Design review of an antibody Fv against a Streptomyces PadR regulator

The site on this Streptomyces PadR family transcriptional regulator mixed acids, bases and small hydrophobic patches across helices and loops. A binder had to cover the patches without burying charges unpaired.

Target sequence: MASIRLTRPTVEVIKVLLASPPEAPAWGLKICEAADLGSGTVYPILERLAKQGWITSFEETAPHPGRPARRYYELTAAGRIAVNSALEARRKRHASRWGLAGGEA

Starting Fv: VH: EVQLVESGGGLVQPGGSLRLSCAASGFTFSSYSMSWVRQAPGKGLEWVSLISVITGSSYYADSVKGRFTISRDNSKNTLYLQMNSLRAEDTAVYYCARIRNYPGGNAMDVWGQGTLVTVSS VL: DIQMTQSPSSLSASVGDRVTITCQASQDIYGVLNWYQQKPGKAPKLLIYDETILHTGVPSRFSGSGSGTDFTFTISSLQPEDIATYYCQQDLSKPYTFGQGTKVEIK

Predicted complex (target, then binder):
């Protein structure tokens, strides 16, 4: 079970998922727009996160006349813990690498 | 409680520069993407710019790209719009707006009162 | 760019009337549409986001619906305080374009 590599595109997708509350879950095109990434980048990332068990997906059940059902994505409980831990570790490596005062909030 | 207050508008000649400020209060400013929207007198709303907390990047309407710069200072809870090479068509009320903290949209759920910029010789 | 066309440009209606405003996108926007209210001399206020979802504190007489590229904003029973200009906006793709607005007046 390989860990997920936190490339910049992967971090952006994760940030969108973290910002998404249960009542307004993230979905494909909105993830693409929010992360400023193409679908050819976003969907492979979502597939890898799902395979790792960090996210799950489900289809929209509310009425959606005149458009396709949305596929929603949300962090699992384990995934939320794992992404926060991985982001924290990445921030520390970035700050240490530059040897500078003042991290970001 | 949640408030945005714009300032820095005024009269400026074509080709001039102006910096708008937007003071935020009542929420964790650093957690929100922010936007500028303008409204020419008697006209509709026009999106101008966005600064994203997701990408860390800034985005602009084509009409202002290369002339306007959005920025923020999280330590001062302040959003800025630096406007250079101003033209008559930039005359508008400028609103700052907070983007909802949900990926289901870039809906602007809090707006300031606006500040008027008049570009006239 | 995605263009948003509102109809009508203005309307007059009586208190208690059902008011309907339409908004048409120049291409598919998959329900990624917001509605704003701007009262005279005031800043815009978010009413509806994501096509149909009422923003917190918005009265239930306001509603949104849509199909394809055609979207509808409805005030089920017009009130005096609803005198305003209403704007749709797509936020699927930058630039986040607004409709030209619909001015709603009493009588």
């Amino acid at each position: 079970m390989a860990s997920i590599r936190l490339t910049r595109p992967t971090v952006e997708v994760i940030k969108v998922l973290l910002a998404s509350p249960p009542e307004a879950p993230a979905w494909g095109l909105k993830i693409c727009e929010a992360a400023d990434l193409g679908s050819g980048t976003v969907y492979p990332i979502l597939e890898r996160l799902a395979k790792q068990g960090w996210i799950t997906s489900f289809e929209e059940t509310a009425p959606h006349p005149g458009r396709p059902a949305r596929r929603y994505y949300e962090l699992t409980a384990a995934g939320r813990i794992a992404v926060n831990s991985a982001l924290e570790a990445r921030r520390k490596r970035h700050a240490s690498r530059w040897g500078l005062a003042g991290g970001e909030a | 409680e949640v408030q945005l207050v714009e300032s820095g508008g005024g009269l400026v000649q074509p080709g001039g520069s102006l910096r708008l400020s937007c003071a935020a209060s009542g929420f964790t400013f650093s957690s929100y993407s922010m936007s500028w929207v303008r409204q020419a007198p008697g006209k509709g709303l026009e999106w101008v710019s966005l600064i994203s907390v997701i990408t860390g990047s800034s985005y602009y309407a084509d009409s202002v790209k290369g002339r306007f710069t959005i920025s923020r200072d999280n330590s001062k809870n302040t959003l800025y719009l630096q406007m250079n090479s101003l033209r008559a068509e930039d005359t508008a009320v400028y609103y700052c707006a907070r983007i909802r903290n949900y990926p289901g949209g870039n809906a602007m759920d809090v707006w300031g009162q606006g500040t008027l910029v008049t570009v006239s010789s | 760019d995605i263009q948003m066309t509102q109809s009508p440009s203005s309307l007059s209606a009586s208190v208690g009337d059902r008011v309907t405003i339409t908004c048409q996108a120049s291409q598919d926007i998959y329900g990624v549409l917001n509605w704003y209210q701007q009262k005279p001399g005031k800043a815009p206020k978010l009413l509806i986001y994501d096509e149909t979802i009422l923003h917190t504190g918005v009265p239930s007489r306001f509603s949104g619906s849509g199909s394809g590229t055609d979207f509808t904003f409805t005030i089920s029973s017009l009130q005096p305080e609803d005198i305003a200009t209403y704007y749709c906006q797509q936020d699927l793709s930058k630039p986040y374009t607004f409709g030209q607005g619909t001015k709603v007046e009493i009588k």

Nothing was measured in a laboratory, and every structure and outcome here was a computed prediction. H: and L: mark the binder's heavy and light chains, unprefixed residues belong to the target, and numbering runs sequentially along each chain.

1. The first candidate applied H:I54Y, H:N101M and H:P103W to the starting Fv. H:I54 had rested against E12, K15 and V16, H:N101 had grazed A19, and H:P103 had covered V16 and S20. The edits made a much poorer predicted binder. The Fv docked differently, with H:W103 against L6, V11, R90 and H94, perhaps because the larger rings did not fit the original site.

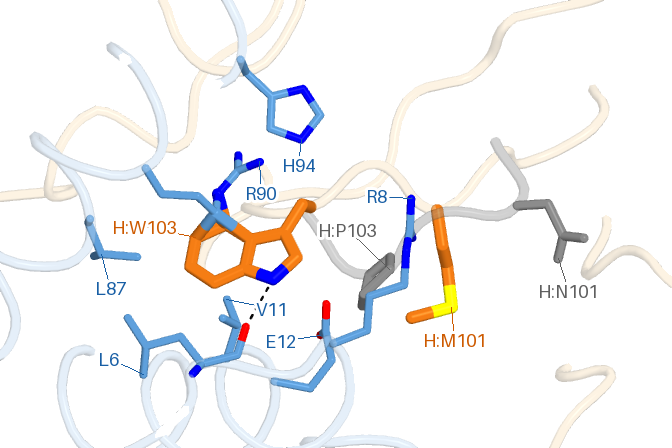
H:P103W and H:N101M near L6, R8, R90 and H94, with the old binder overlaid on the new pose (old side chains gray, new orange, target blue). Dashes in these pictures mark polar contacts in a single prediction; a bond that most other predictions lack is treated as absent in the text.

2. L:Y30E, L:E51L and L:Y96W came next. L:Y30 had lain against W27 and L29, L:E51 had brushed R67, and L:Y96 had hydrogen-bonded to E33. Predicted affinity fell sharply. L:W96 kept the E33 bond, but L:E30 lost W27 and L:K94 lost its backbone bond to E33. Reduced aromatic packing may have contributed.

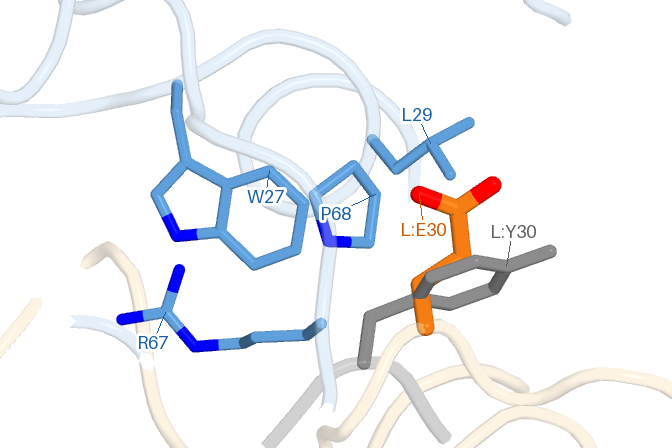
L:Y30E beside W27, L29, R67 and P68.

3. L:D50E, L:K94N and L:Y96N altered, respectively, a salt bridge to R70, a salt bridge to E33 and a hydrogen bond to E33. Computed affinity declined steeply from the current lead. No reliable pose emerged, though the two short asparagines may have failed to reach E33.

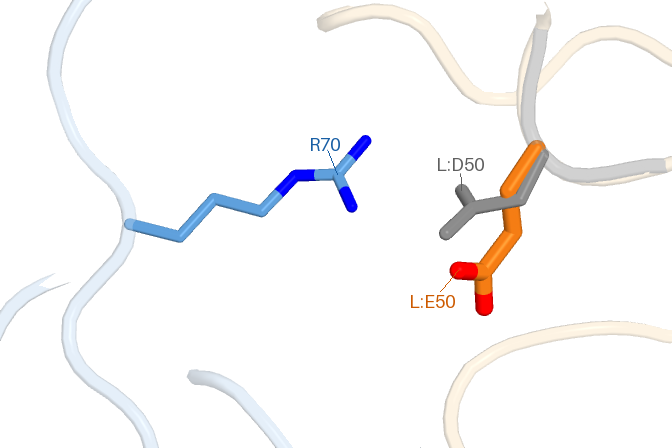
L:D50E beside R70, overlaid on the earlier pose.

4. H:N101D, H:G104E and L:S93T changed marginal contacts: H:N101 with A19, H:G104 with W27 and K30, and L:S93 with E33. This candidate was expected to grip more loosely than the current lead. In a different pose, H:D101 paired with R8 and H:E104 with R91, suggesting that the acids favored another basic patch.

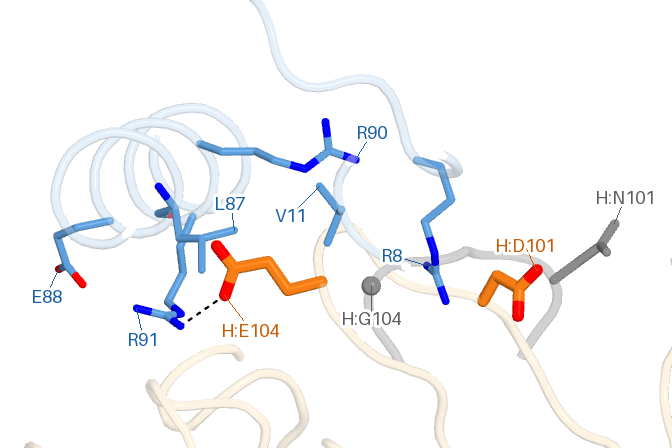
H:G104E and H:N101D near R8, L87 and R91, with the old binder overlaid on the new pose.

5. H:P103I, L:Y30D and L:D50N replaced the proline on V16 and S20, the tyrosine on W27 and L29, and the acid paired with R70. In silico, they lowered affinity greatly. H:I103 met A24 and L:D30 hydrogen-bonded to W27, but neutral L:N50 gave up the salt bridge, a plausible cost.

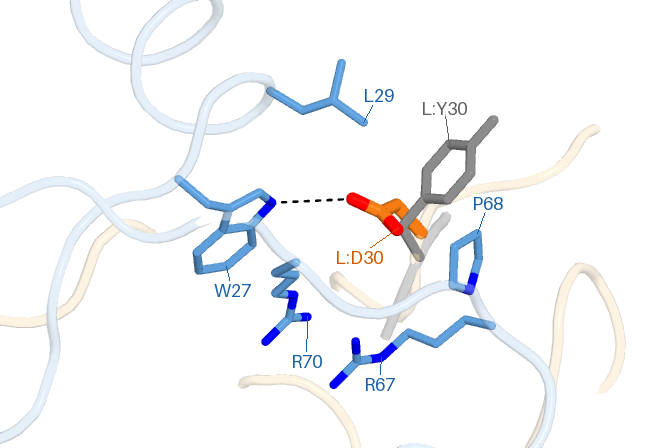
L:Y30D near W27, L29 and R70.

6. H:Y59L, H:Y102S and L:Y30W exchanged three tyrosines: the first had bonded to D36, the second had touched A24, and the third had covered W27 and L29. The modelled hold was far looser than the current lead's. The Fv could not be placed with confidence, although leucine's lack of a hydroxyl for D36 offered one possible reason.

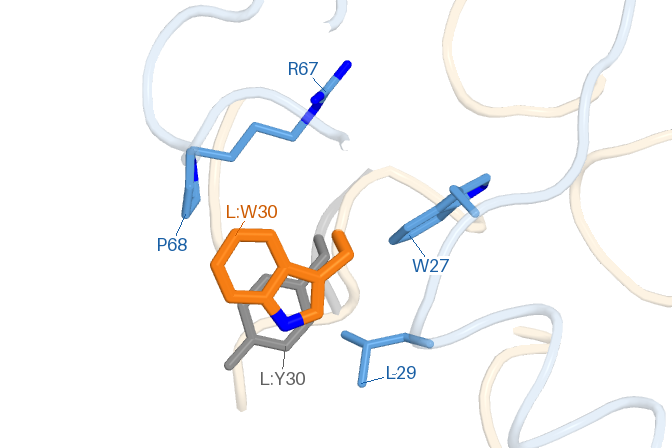
L:Y30W near W27 and L29, overlaid on the earlier pose.

7. H:N101L, H:P103K and L:D91T were combined. H:N101 had skimmed A19, H:P103 had sat on V16 and S20, and L:D91 had lacked a steady partner. The result was a better predicted binder, and all three edits entered the current lead. H:L101 leaned on K30, while H:K103 lay against A24, P25 and Y72 and made backbone hydrogen bonds to W27 and K30. L:T91 only grazed E33. Reseating heavy CDR3 or removing an acid near E33 could have helped, but neither was isolated.

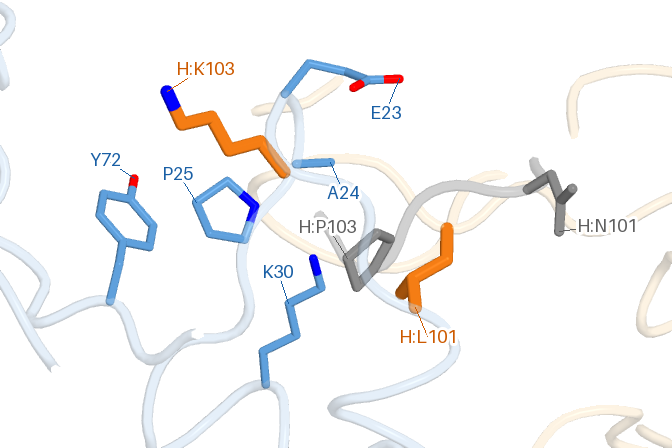
H:P103K and H:N101L near A24, P25, K30 and Y72, with the old binder overlaid on the new pose.

8. H:L101H, H:G105S and L:Y30G were made on that lead. H:L101 had pressed on K30, H:G105 had brushed it, and L:Y30 had covered W27, L29 and P68. Predicted affinity dropped heavily. The pose was uncertain, but glycine left no side chain for that patch, a likely penalty.

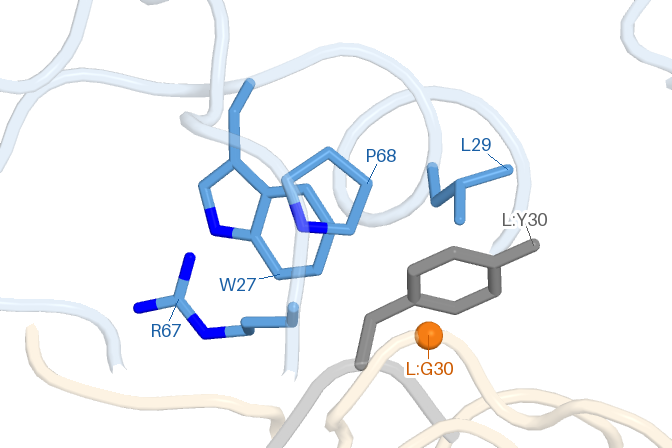
L:Y30G near W27, L29 and P68.

9. H:T55I, H:Y102E and L:G31S followed. H:T55 had touched E12, H:Y102 had made a backbone bond to K30, and L:G31 had skirted R67 and R70. Computed affinity showed a large decline from the current lead. Without a dependable pose, the contacts could not explain it.

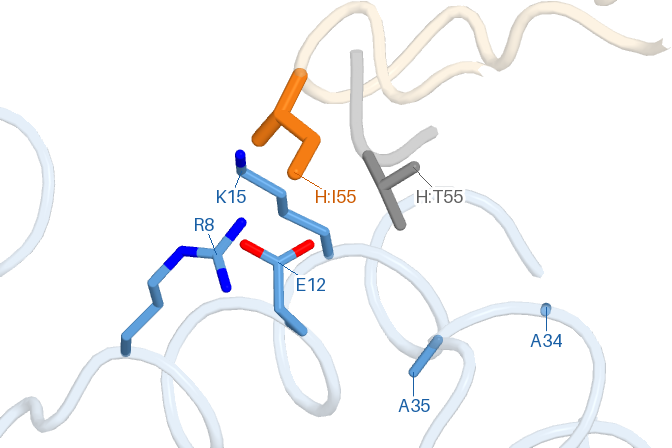
H:T55I near R8, E12 and A35, overlaid on the earlier pose.

10. H:G104Q, L:L92F and L:K94R enlarged the glycine backbone-bonded to W27, the leucine on L29 and the lysine paired with E33. The expected grip was much weaker than the current lead's. No convincing complex was predicted, so crowding remained only a guess.

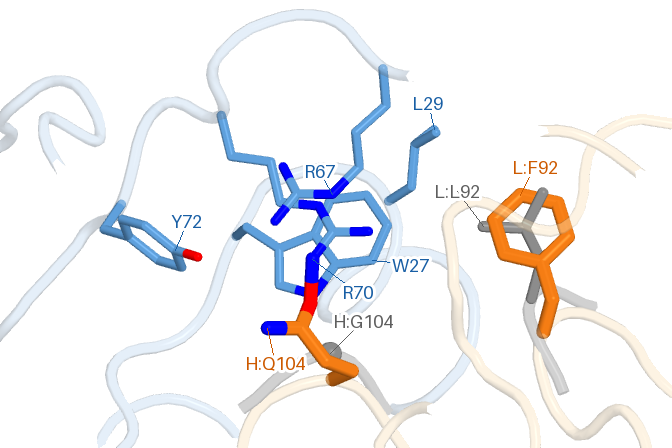
H:G104Q and L:L92F near W27, L29, R70 and Y72.

11. H:G104D, L:Y30F and L:S93T changed that same glycine, the tyrosine on W27, L29 and P68, and a serine grazing E33. In silico, they lowered affinity. H:D104 gained a salt bridge to R70 and a hydrogen bond to Y72, and L:F30 retained W27 and L29. However, H:K103 lost its backbone bond to W27, and packing on P68 and A19 lapsed, possibly outweighing the gains.

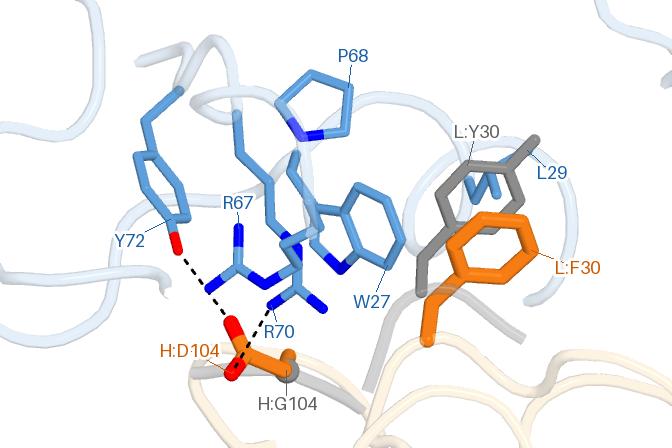
L:Y30F and H:G104D near W27, L29, R70 and Y72.

12. H:S57R, H:Y102L and H:N106D came together. H:S57 had made no lasting contact, H:Y102 had bonded to K30 through the backbone, and H:N106 had brushed E33. The modelled hold was firmer, and all three edits joined the current lead. H:R57 formed a salt bridge with D36 despite nearby R8, H:L102 kept the K30 bond, and H:D106 had no steady partner. H:I54 gained A34 and A35 and H:T55 bonded to R8, although L:Y30 left W27 and H:K103 lost its K30 bond. Better anchoring of heavy CDR2 was a plausible reason, with no single edit isolated.

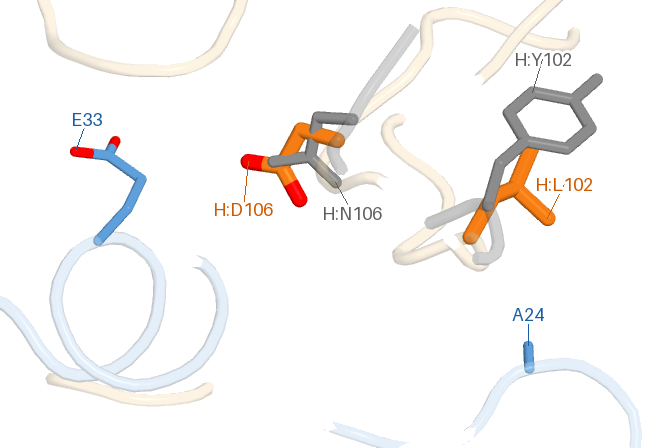
H:Y102L and H:N106D with A24 and E33.

13. H:V53D, H:L102Y and L:G31D altered a faint contact with K15, the residue backbone-bonded to K30, and the glycine near R67 and R70. They made a far poorer predicted binder than the current lead, with no trustworthy pose. Earlier leads had accommodated H:Y102, so suspicion fell tentatively on the aspartates.

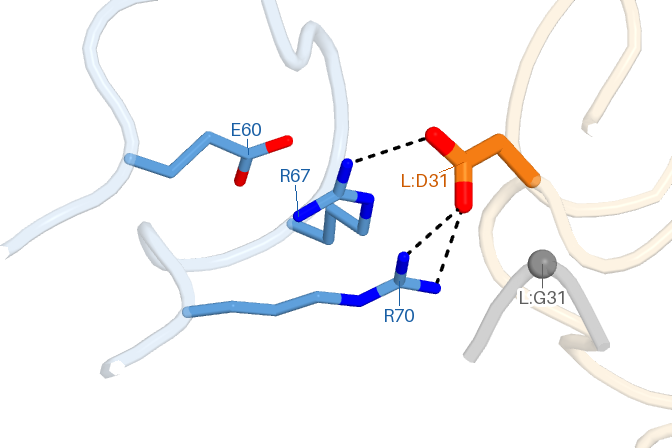
L:G31D near E60, R67 and R70.

14. H:I54W, L:L92T and L:K94V replaced the isoleucine against K15, V16, A34 and A35, the leucine on L29 and the lysine bridging to E33. Predicted affinity went down sharply. Docking was unresolved, but valine could not pair with E33, and tryptophan may have been too bulky.

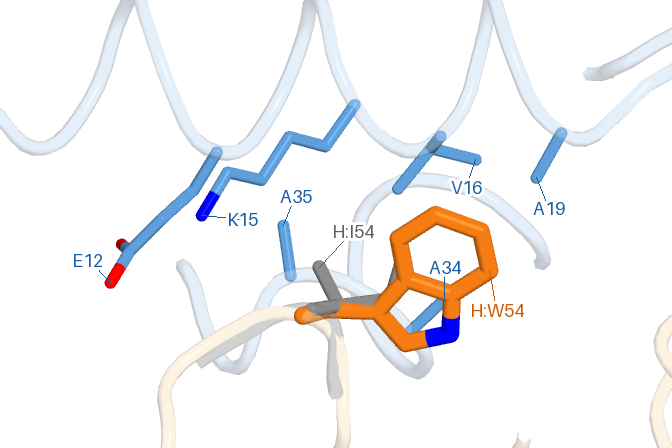
H:I54W near K15, V16, A34 and A35, overlaid on the earlier pose.

15. H:L101H, H:K103R and L:V32D were tried next. H:L101 had covered K30 and A34, H:K103 had lain along A24, P25 and Y72, and L:V32 had touched W27. Computed affinity fell far below the current lead's. The pose was unreliable, and placing polar groups at hydrophobic contacts may have hurt.

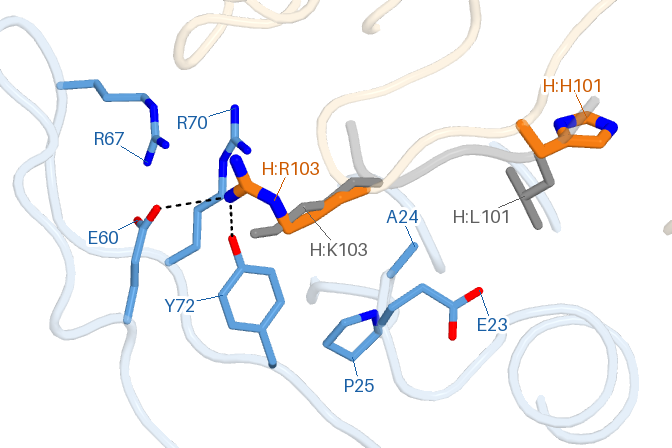
H:K103R and H:L101H near A24, P25 and Y72.

16. H:R57E, L:G31S and L:V32P changed the arginine paired with D36, the glycine by R67 and R70, and the valine on W27. This candidate was expected to grip much more loosely. No clear pose resulted, leaving repulsion from D36 and a distorted light CDR1 as possibilities.

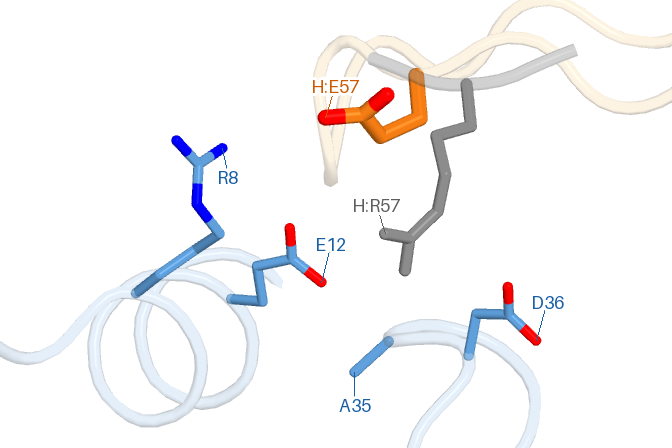
H:R57E near R8, E12 and D36.

17. H:I54L, H:T55S and H:G104E were combined. H:I54 had contacted K15, V16, A34 and A35, H:T55 had engaged R8 and A35, and H:G104 had bonded to W27. In silico, affinity dropped greatly. Placement was uncertain, and the glutamate prevented a separate verdict on the two conservative edits.

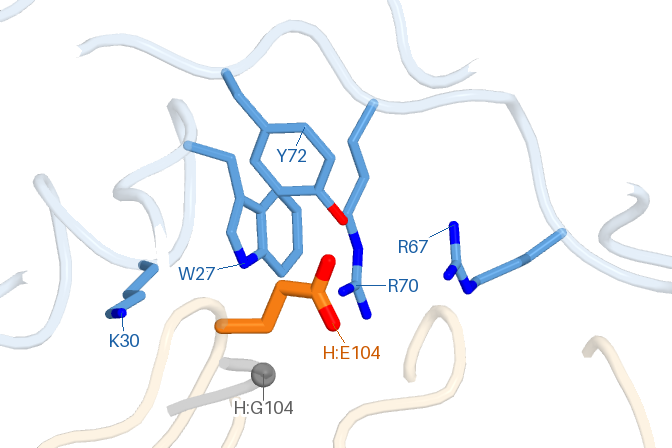
H:G104E near W27, R70 and Y72, overlaid on the earlier pose.

18. H:T55L, H:G104S and L:D50E altered the threonine at R8 and A35, the glycine at W27 and the acid paired with R70. The modelled hold was far looser than the current lead's. No secure pose was found, but each edit added bulk, which these positions may not have accommodated.

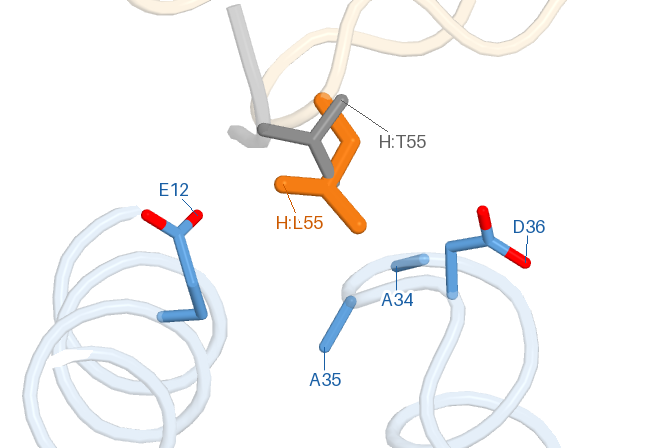
H:T55L near E12, A35 and D36.

Candidate 12 was the best overall, with predicted binding far better than the start's. It carried H:S57R, H:N101L, H:Y102L, H:P103K, H:N106D and L:D91T.

Final Fv: VH: EVQLVESGGGLVQPGGSLRLSCAASGFTFSSYSMSWVRQAPGKGLEWVSLISVITGRSYYADSVKGRFTISRDNSKNTLYLQMNSLRAEDTAVYYCARIRLLKGGDAMDVWGQGTLVTVSS VL: DIQMTQSPSSLSASVGDRVTITCQASQDIYGVLNWYQQKPGKAPKLLIYDETILHTGVPSRFSGSGSGTDFTFTISSLQPEDIATYYCQQTLSKPYTFGQGTKVEIK

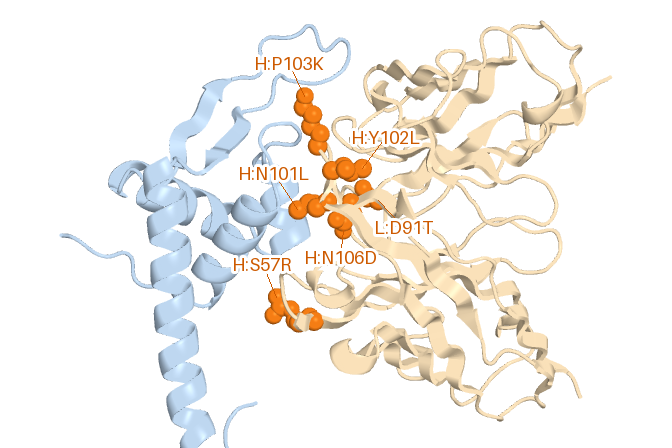
The final complex, with the target pale blue, the binder pale orange and side chains changed from the start as orange spheres.

Because edits always came in groups, preferences at single positions remained inferences. The predictions favored matched charges: H:R57 at D36, L:K94 at E33 and L:D50 at R70, supported by tyrosine hydrogen bonds from H:Y59 to D36 and L:Y96 to E33. They favored moderate aliphatic side chains for packing, with H:I54 against V16, A34 and A35, H:L101 against K30 and A34, L:V32 on W27 and L:L92 on L29. Tyrosine suited L:30 beside L29, and threonine suited H:55 beside R8 and A35. In heavy CDR3, they favored a long H:K103 along A24, P25 and Y72, with backbone bonds from H:L102 to K30 and from H:K103 and H:G104 to W27. They disfavored combinations that put large rings at H:54, added a side chain at H:104 or L:31, replaced L:Y30, or disturbed the salt bridges to E33, D36 and R70.